The target was a bacterial TPM domain-containing protein.

Target sequence: MGVILTFLVLSATPTDWDVARDALREMFQGFNGLDSVKSVVIYDTRYSSDDAGYLVRSELSHVLEDKGIAVYFAAPLGSEPETEVRYLVNEMRVVHKKSYRQLLLGRKMIERWVQADIEITVLRDNMVVSQKRLTTEKKSTFPESDLDLVRSPFTQEYYSSSSAGSLWEPLIVTAVVGALIYLFYSPKSQ

Starting minibinder sequence: SRTLKIERQIFDTKFELKKTRFNIKHIEKNPNRGEPKFQEALARHRAEEARLERRLAELEAQLQ

Predicted starting complex, target first:
């Protein structure tokens, strides 16, 4: 039984859920605004995408608990939490940017990018003590034949299936991605 | 605050269940779902759904 499960895990293409989770987890691990805090209450702000908001809340909670911080979603009755954390999802999506064939084998591959932009506000005694905007962009590839195994509610596709009938949509996405890369992943940080 | 910890675990379980059901739905829509890799993924997700449903029931019982 363990050999079969290991084989299936090793051969499975990560879903857009999986790559988004991993990118968020890595991004939140770099957040250190709560190093001395014992517990927090995280408030759900559920805007533009319920699934993306749930993923962000889940991964933020996971990272904070890994750091030894007790995480709650509501204050205990009759008390104020030591620290409140609020988050705003400015962007959370997985972009399937292009489809291409590998060299000699000719298998079609899809290039996908996780793009996230999350604002985190930390409050203590109802005063903002930290506010940071966290961004990440992570690239991965997978076989086109696995497309229907990997899709998520926050997947966006910008490759040949569109027939490129409208250039403005890919241009807008490219401009947003390029601006994020330029602003947050400056070439001089090599 | 055991009750609040259980409520958080319920949230996590419900979210994982939502993800699993999304995956099942999208594989079931695929015309090529008869292929072995889709059937293996479906079996895996359906087993995970059953596990999460049992976990959710256990957590909800603890809250009462």
């Amino acid at each position: 039984m363990g050999v079969i499960l290991t084989f299936l895990v090793l051969s499975a293409t990560p879903t857009d859920w999986d790559v988004a989770r991993d990118a968020l987890r890595e991004m939140f691990q770099g957040f250190n605004g709560l190093d001395s805090v014992k517990s927090v209450v995280i408030y759900d702000t559920r805007y533009s995408s319920d699934d993306a908001g749930y993923l962000v809340r889940s991964e933020l909670s996971h990272v904070l608990e890994d750091k030894g911080i007790a995480v709650y979603f509501a204050a205990p009755l009759g008390s104020e939490p030591e620290t409140e954390v609020r988050y705003l999802v400015n962007e959370m999506r997985v972009v399937h940017k292009k489809s291409y064939r590998q060299l000699l084998l000719g298998r079609k591959m899809i290039e996908r990018w996780v793009q996230a932009d999350i604002e985190i506000t930390v409050l203590r005694d109802n005063m903002v003590v930290s506010q940071k905007r966290l961004t990440t962009e992570k690239k991965s590839t997978f076989p086109e034949s696995d497309l229907d195994l990997v899709r998520s509610p926050f997947t966006q596709e910008y490759y040949s299936s569109s027939s490129a009938g409208s250039l403005w949509e890919p241009l807008i996405v490219t401009a947003v991605v390029g601006a994020l890369i330029y602003l947050f992943y400056s070439p001089k940080s090599q | 605050s055991r009750t609040l910890k259980i409520e958080r675990q319920i949230f996590d379980t419900k979210f994982e269940l939502k993800k699993t059901r999304f995956n099942i739905k999208h594989i079931e829509k695929n015309p090529n779902r008869g292929e072995p890799k889709f059937q293996e993924a479906l079996a895996r997700h359906r087993a995970e759904e059953a596990r999460l449903e049992r976990r959710l029931a256990e957590l909800e019982a603890q809250l009462q």

All structures and outcomes here were computed, not measured, and real binding may differ.

The first mutant changed binder asparagine 23 to proline: predicted binding held steady, and the starting design remained the baseline. Asn23, in the first helix, had hydrogen-bonded to target Trp17, whereas proline made no lasting contact. That bond appeared dispensable.

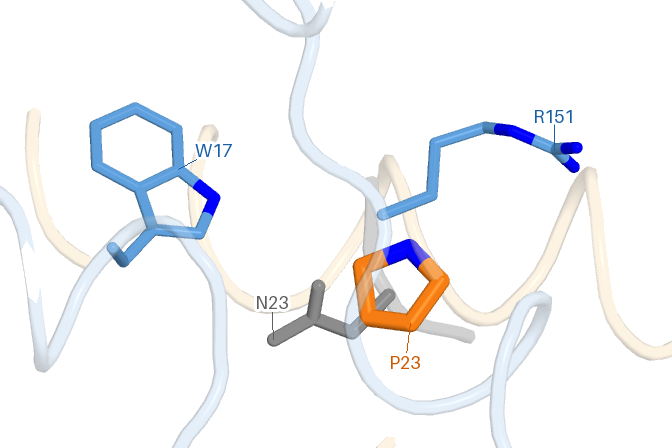
Asparagine 23 to proline near target Trp17 and Arg151, with the old side chain gray, the new one orange and target residues blue. Each close-up shows one of several predicted models, with close polar atoms joined by dashes; the discussion ignores those that don't recur across predictions.

Predicted binding dropped sharply when binder lysine 18 was changed to proline, and the mutant was discarded. Lys18, also in the first helix, had formed a salt bridge with target Asp51, and the mutant could not be placed reliably on the target. Proline has no charge and no backbone NH to support a helix, and either could have mattered.

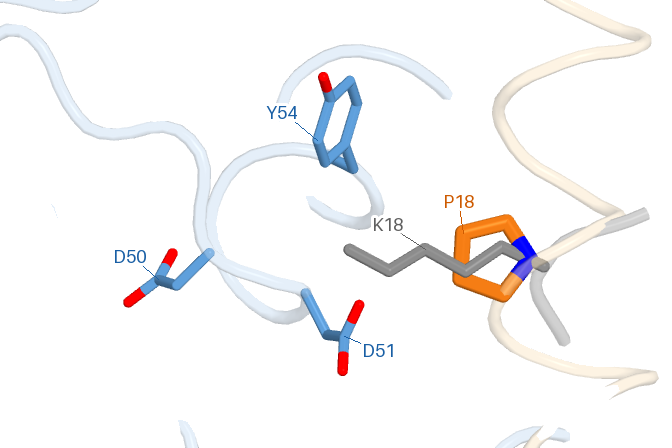
Lysine 18 to proline, with target Asp50, Asp51 and Tyr54.

For binder histidine 26 to glutamine, the takeaway was improved predicted binding, making this the new baseline. His26, late in the first helix, had only grazed target Asp148, while glutamine hydrogen-bonded to target Arg151. Its flexible amide may have been a better partner for this polar patch, although some contacts elsewhere were lost.

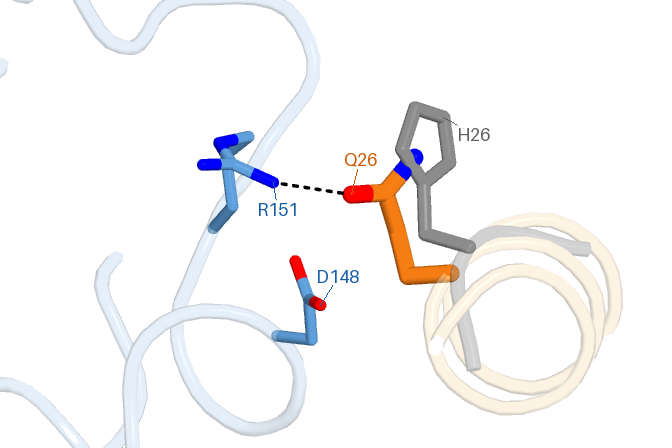
Histidine 26 to glutamine, with target Asp148 and Arg151.

A mutant combining binder arginine 8 to phenylalanine and phenylalanine 11 to histidine was predicted to bind worse than the baseline and was set aside. Phe8 lay against target Ser61, Glu65 and Phe73 but could not keep arginine's salt bridge to Glu65. One helical turn along, Phe11 had rested on target Tyr54, Arg57 and Phe73, of which the smaller, more polar histidine reached only Phe73. Either loss could have been responsible.

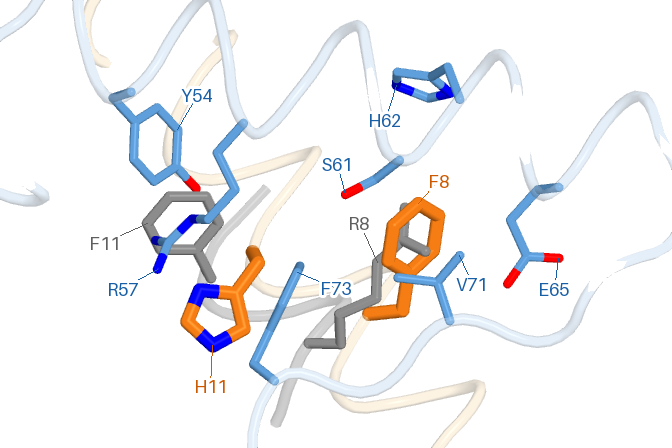
Arginine 8 to phenylalanine and phenylalanine 11 to histidine, with target residues including Tyr54, Arg57, Glu65 and Phe73.

With binder lysine 18 to asparagine and lysine 37 to tyrosine, the design was expected to bind far less tightly, so the baseline stood. Lys18 had paired with target Asp51, and Lys37, in the second helix, had paired with target Asp146 and hydrogen-bonded to Ser145. No dependable binding arrangement emerged for the mutant. Removing two positive charges that faced acidic residues was a plausible cause.

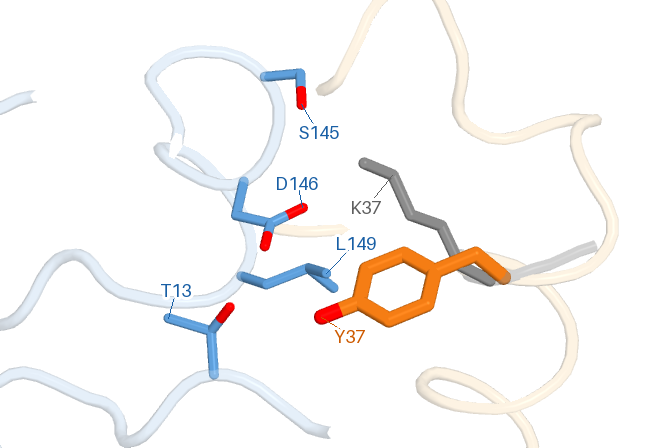
Lysine 37 to tyrosine, laid onto the earlier design's pose, with target Thr13, Ser145, Asp146 and Leu149.

Binder phenylalanine 15 to leucine: predicted binding improved, and the replacement was kept. In the middle of the first helix, Phe15 had touched target Trp17, Tyr54, Leu55 and Ser58, whereas leucine touched just the two aromatics. Elsewhere, binder Phe11 and Asp12 reached target Ser58 and binder Lys19 formed a salt bridge with target Asp18, though binder Gln26 lost its hydrogen bond. A more compact hydrophobic side chain may have let the helix settle differently.

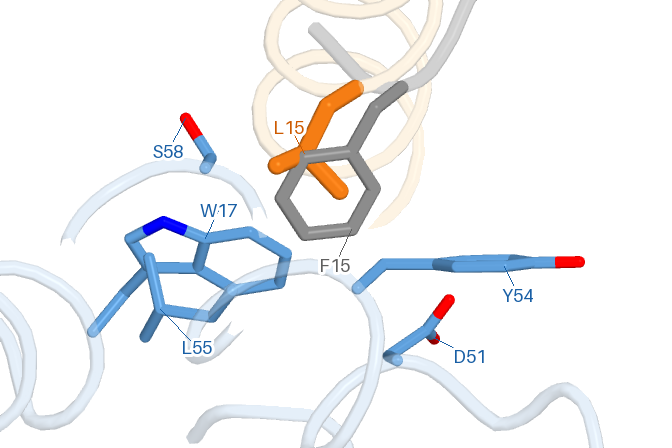
Phenylalanine 15 to leucine, with target Trp17, Asp51, Tyr54, Leu55 and Ser58.

Given binder lysine 18 to arginine and asparagine 23 to histidine, predicted binding rose, and both entered the baseline. Arginine preserved the salt bridge to target Asp51, and its guanidinium group is well suited to pairing with a carboxylate. Asn23 had by then only brushed target Arg151, while histidine rested against target Thr15. Binder Gln26 also regained its bond to Arg151. This mutant alone could not apportion the credit.

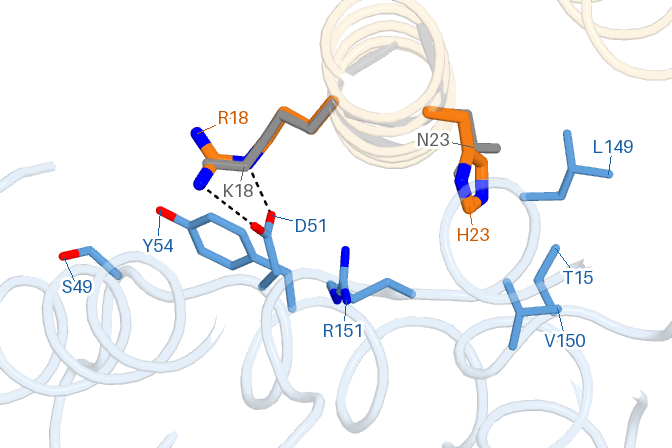
Lysine 18 to arginine and asparagine 23 to histidine, with the old binder laid onto the new pose, near target residues including Thr15, Asp51 and Arg151.

The verdict on binder leucine 15 to lysine was much weaker predicted binding, and leucine stayed. Lysine still lay against target Trp17 and Tyr54 and even added a hydrogen bond to Ser58. That bond probably could not repay the cost of drawing a charged group out of water into a largely hydrophobic site.

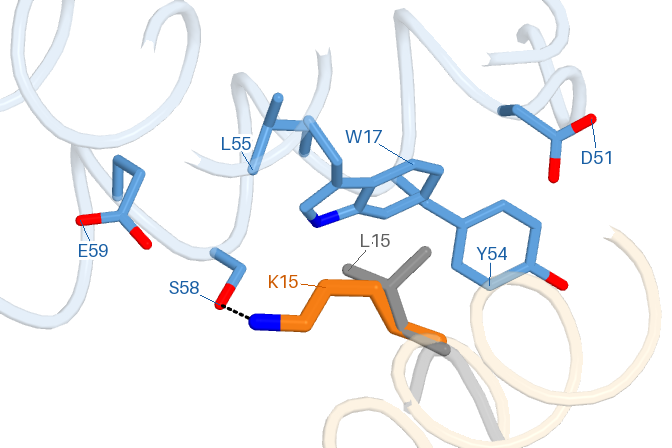
Leucine 15 to lysine, with target residues including Trp17, Tyr54 and Ser58.

Binder leucine 15 to methionine, together with histidine 23 to asparagine, was judged far worse in predicted binding and was not kept. Methionine extended beyond target Trp17 and Tyr54 to Leu55 and Ser58, much as phenylalanine had, while Asn23 gave up the contact with target Thr15. Binder Asp12 and Gln26 lost their hydrogen bonds. The longer side chain may have disturbed the seating of the helix, but its effect was not isolated.

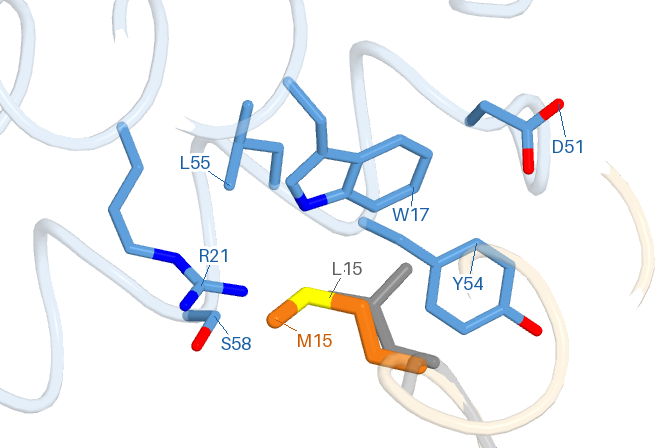
Leucine 15 to methionine, with target residues including Trp17, Tyr54, Leu55 and Ser58.

The binder lysine 19 to glutamate mutant was expected to bind far less tightly than the baseline, which was retained. Lys19 had lain on target Trp17 and paired with target Asp18, despite the like charge of Arg21 nearby. Glutamate kept the Trp17 contact and hydrogen-bonded to target Ser152, but lost the salt bridge. Attraction to Asp18 apparently counted for more than repulsion from Arg21.

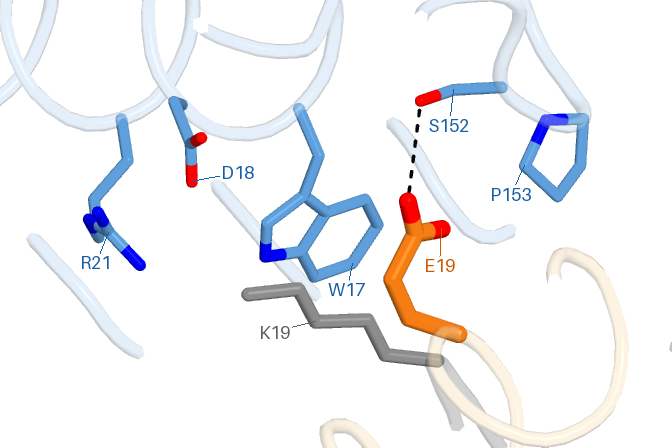
Lysine 19 to glutamate, with target Trp17, Asp18, Arg21, Ser152 and Pro153.

Binder leucine 4 to alanine with asparagine 30 to serine: predicted binding improved, and both were carried forward. Near the start of the first helix, Leu4 had touched target Tyr72, Ala74 and Pro76, while alanine touched only Tyr72. In the loop after that helix, serine kept asparagine's hydrogen bond to target Asp148. Binder Lys37 and Phe38 gained packing on target Leu149 and Asp148, respectively, but the contacts did not clearly explain the improvement.

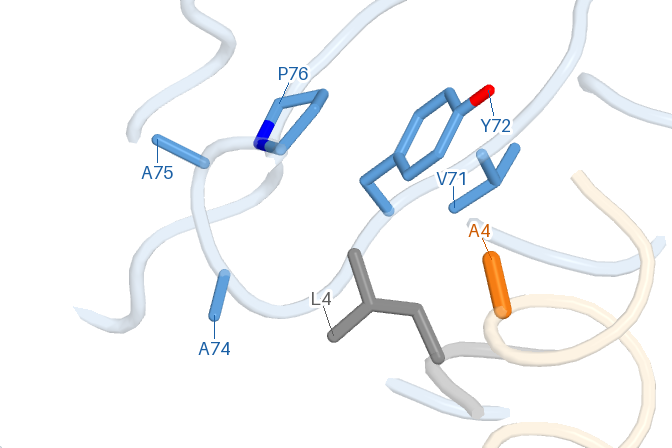
Leucine 4 to alanine, with target Val71, Tyr72, Ala74, Ala75 and Pro76.

Predicted binding stayed about level with binder histidine 23 to leucine, so histidine remained. Leucine rested on target Thr15 just as histidine had, suggesting that this contact needed no ring or polar group. Binder Gln26 traded its bond with target Arg151 for one with the backbone of Asp148.

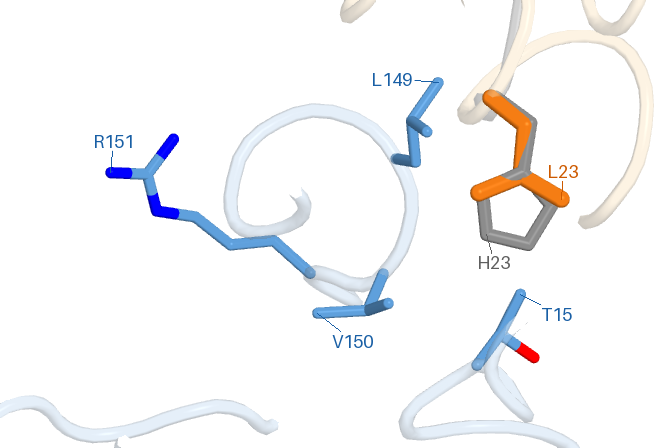
Histidine 23 to leucine, with target Thr15, Leu149, Val150 and Arg151.

For binder proline 31 to alanine, the result was little change in predicted binding, and the baseline stood. Both residues only skimmed target Asp148 from the loop, and proline's rigidity seemed unnecessary there.

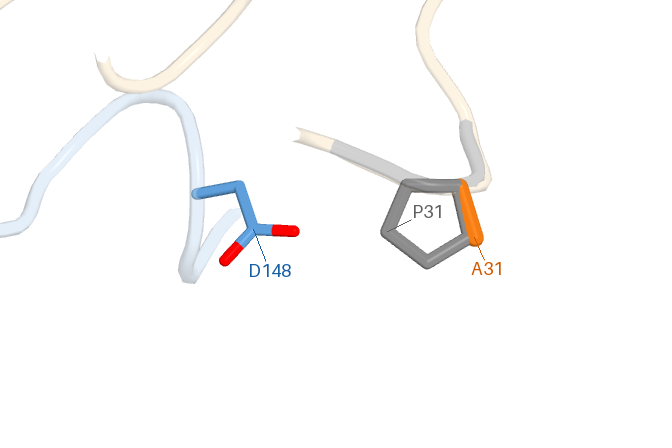
Proline 31 to alanine, with target Asp148.

Binder histidine 23 to asparagine, this time alone, was judged about equivalent in predicted binding and was not adopted. Asparagine left target Thr15 and merely brushed Arg151. Although the baseline had since changed, this tolerance suggested that Arg18 had driven the earlier gain and Met15 the earlier loss when each was paired with a replacement at 23.

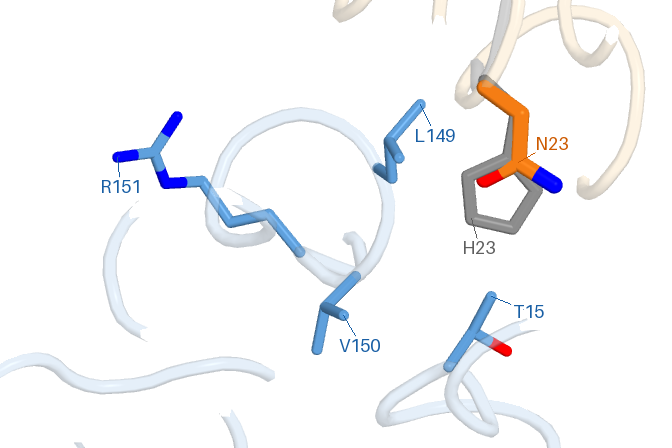
Histidine 23 to asparagine, with target Thr15, Leu149, Val150 and Arg151.

The mutant with binder phenylalanine 11 to glutamate and arginine 18 to histidine was expected to bind less tightly and was dropped. Glu11 formed a salt bridge with target Arg57 and still touched Phe73, but lost phenylalanine's packing on Tyr54 and Ser58. His18 offered target Asp51 a hydrogen bond in place of a salt bridge and lacked arginine's contact with Tyr54. The new ion pair apparently did not offset these combined losses.

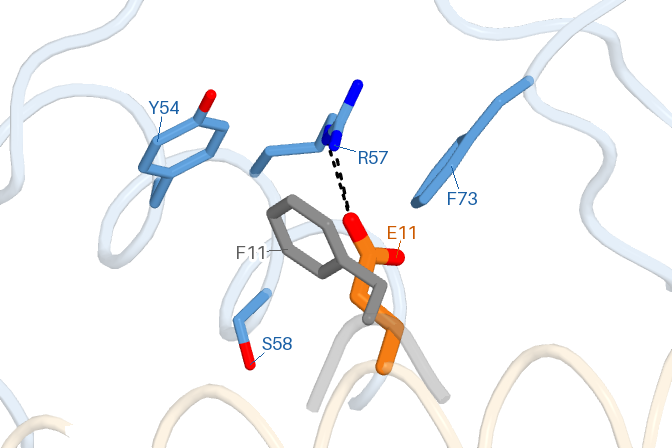
Phenylalanine 11 to glutamate, with target Tyr54, Arg57, Ser58 and Phe73.

Binder arginine 8 to leucine with phenylalanine 22 to tyrosine: predicted binding held steady, and neither was kept. Leucine preserved the packing on target Ser61, Glu65 and Phe73 without the Glu65 salt bridge. Tyrosine stayed on target Ser152 and Pro153 and added a hydrogen bond to the Ser152 backbone. Either both replacements were harmless, or a gain and a loss cancelled.

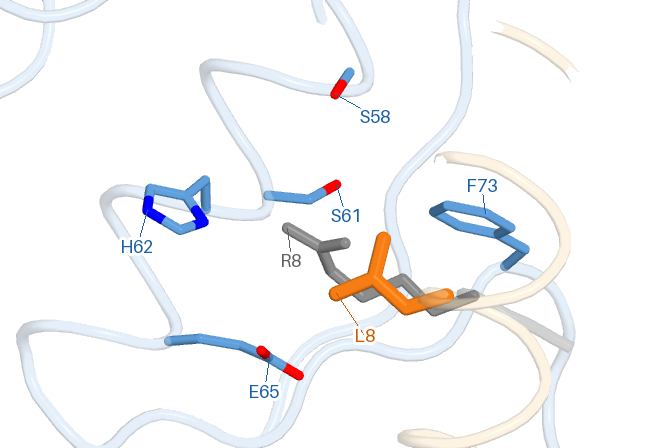
Arginine 8 to leucine, with target Ser58, Ser61, His62, Glu65 and Phe73.

Given binder phenylalanine 11 to tyrosine and lysine 19 to leucine, predicted binding fell steeply, leaving the baseline unchanged. Tyr11 kept most of phenylalanine's packing but met target Tyr54 through a hydrogen bond to its backbone instead. Leu19 still lay on target Trp17 but could not pair with Asp18. That loss echoed the glutamate mutant at 19, though the added hydroxyl at 11 may also have contributed.

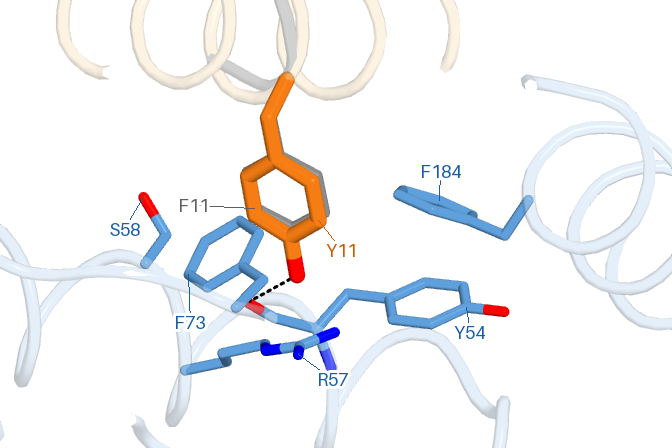
Phenylalanine 11 to tyrosine, with the old binder laid onto the new pose, near target Tyr54, Arg57, Ser58, Phe73 and Phe184.

The binder glutamate 16 to glutamine mutant was expected to bind about as well as the baseline, so glutamate stayed. Glu16, in the first helix, had formed a salt bridge with target Arg21, while glutamine found no consistent partner. This ion pair seemed to contribute little.

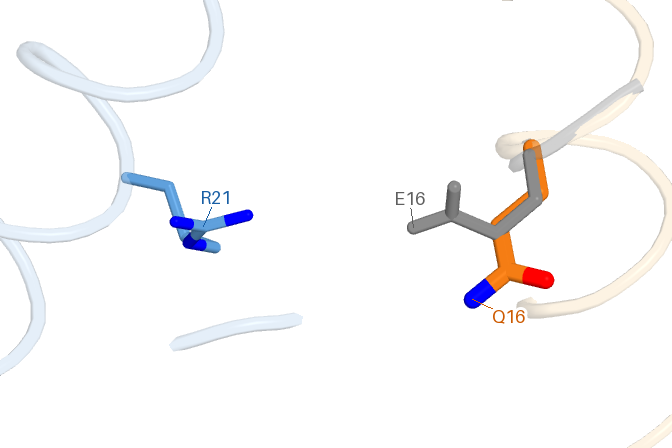
Glutamate 16 to glutamine, with target Arg21.

The best design overall carried Ala4, Leu15, Arg18, His23, Gln26 and Ser30. It had a confidently modelled interface and was predicted to bind far better than the starting design.

Final sequence: SRTAKIERQIFDTKLELRKTRFHIKQIEKSPNRGEPKFQEALARHRAEEARLERRLAELEAQLQ

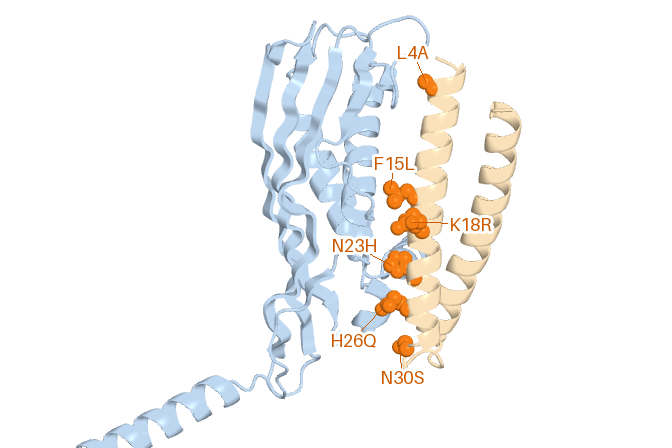
The final complex, with the target pale blue, the binder pale orange and side chains that differ from the start as orange spheres.

The predictions favored an interface carried by the middle of the binder's first helix. Binder position 15 did best with a compact hydrophobic leucine against target Trp17 and Tyr54. Phenylalanine was favored at 11, against target Tyr54, Arg57, Ser58 and Phe73, although its alternatives were tried only alongside other replacements. Positive side chains were favored at 18, probably best as arginine, and at 19, facing target Asp51 and Asp18, respectively.

Farther along the binder, the predictions preferred glutamine to histidine at 26, near target Arg151. They accepted small residues at 4 and 30, and tolerated changes at 16, 23 and 31, as well as the paired change at 8 and 22. They argued against lysine and probably methionine at 15, more polar residues at 11, and loss of the positive charge at 18 or 19, even where a replacement offered a new hydrogen bond.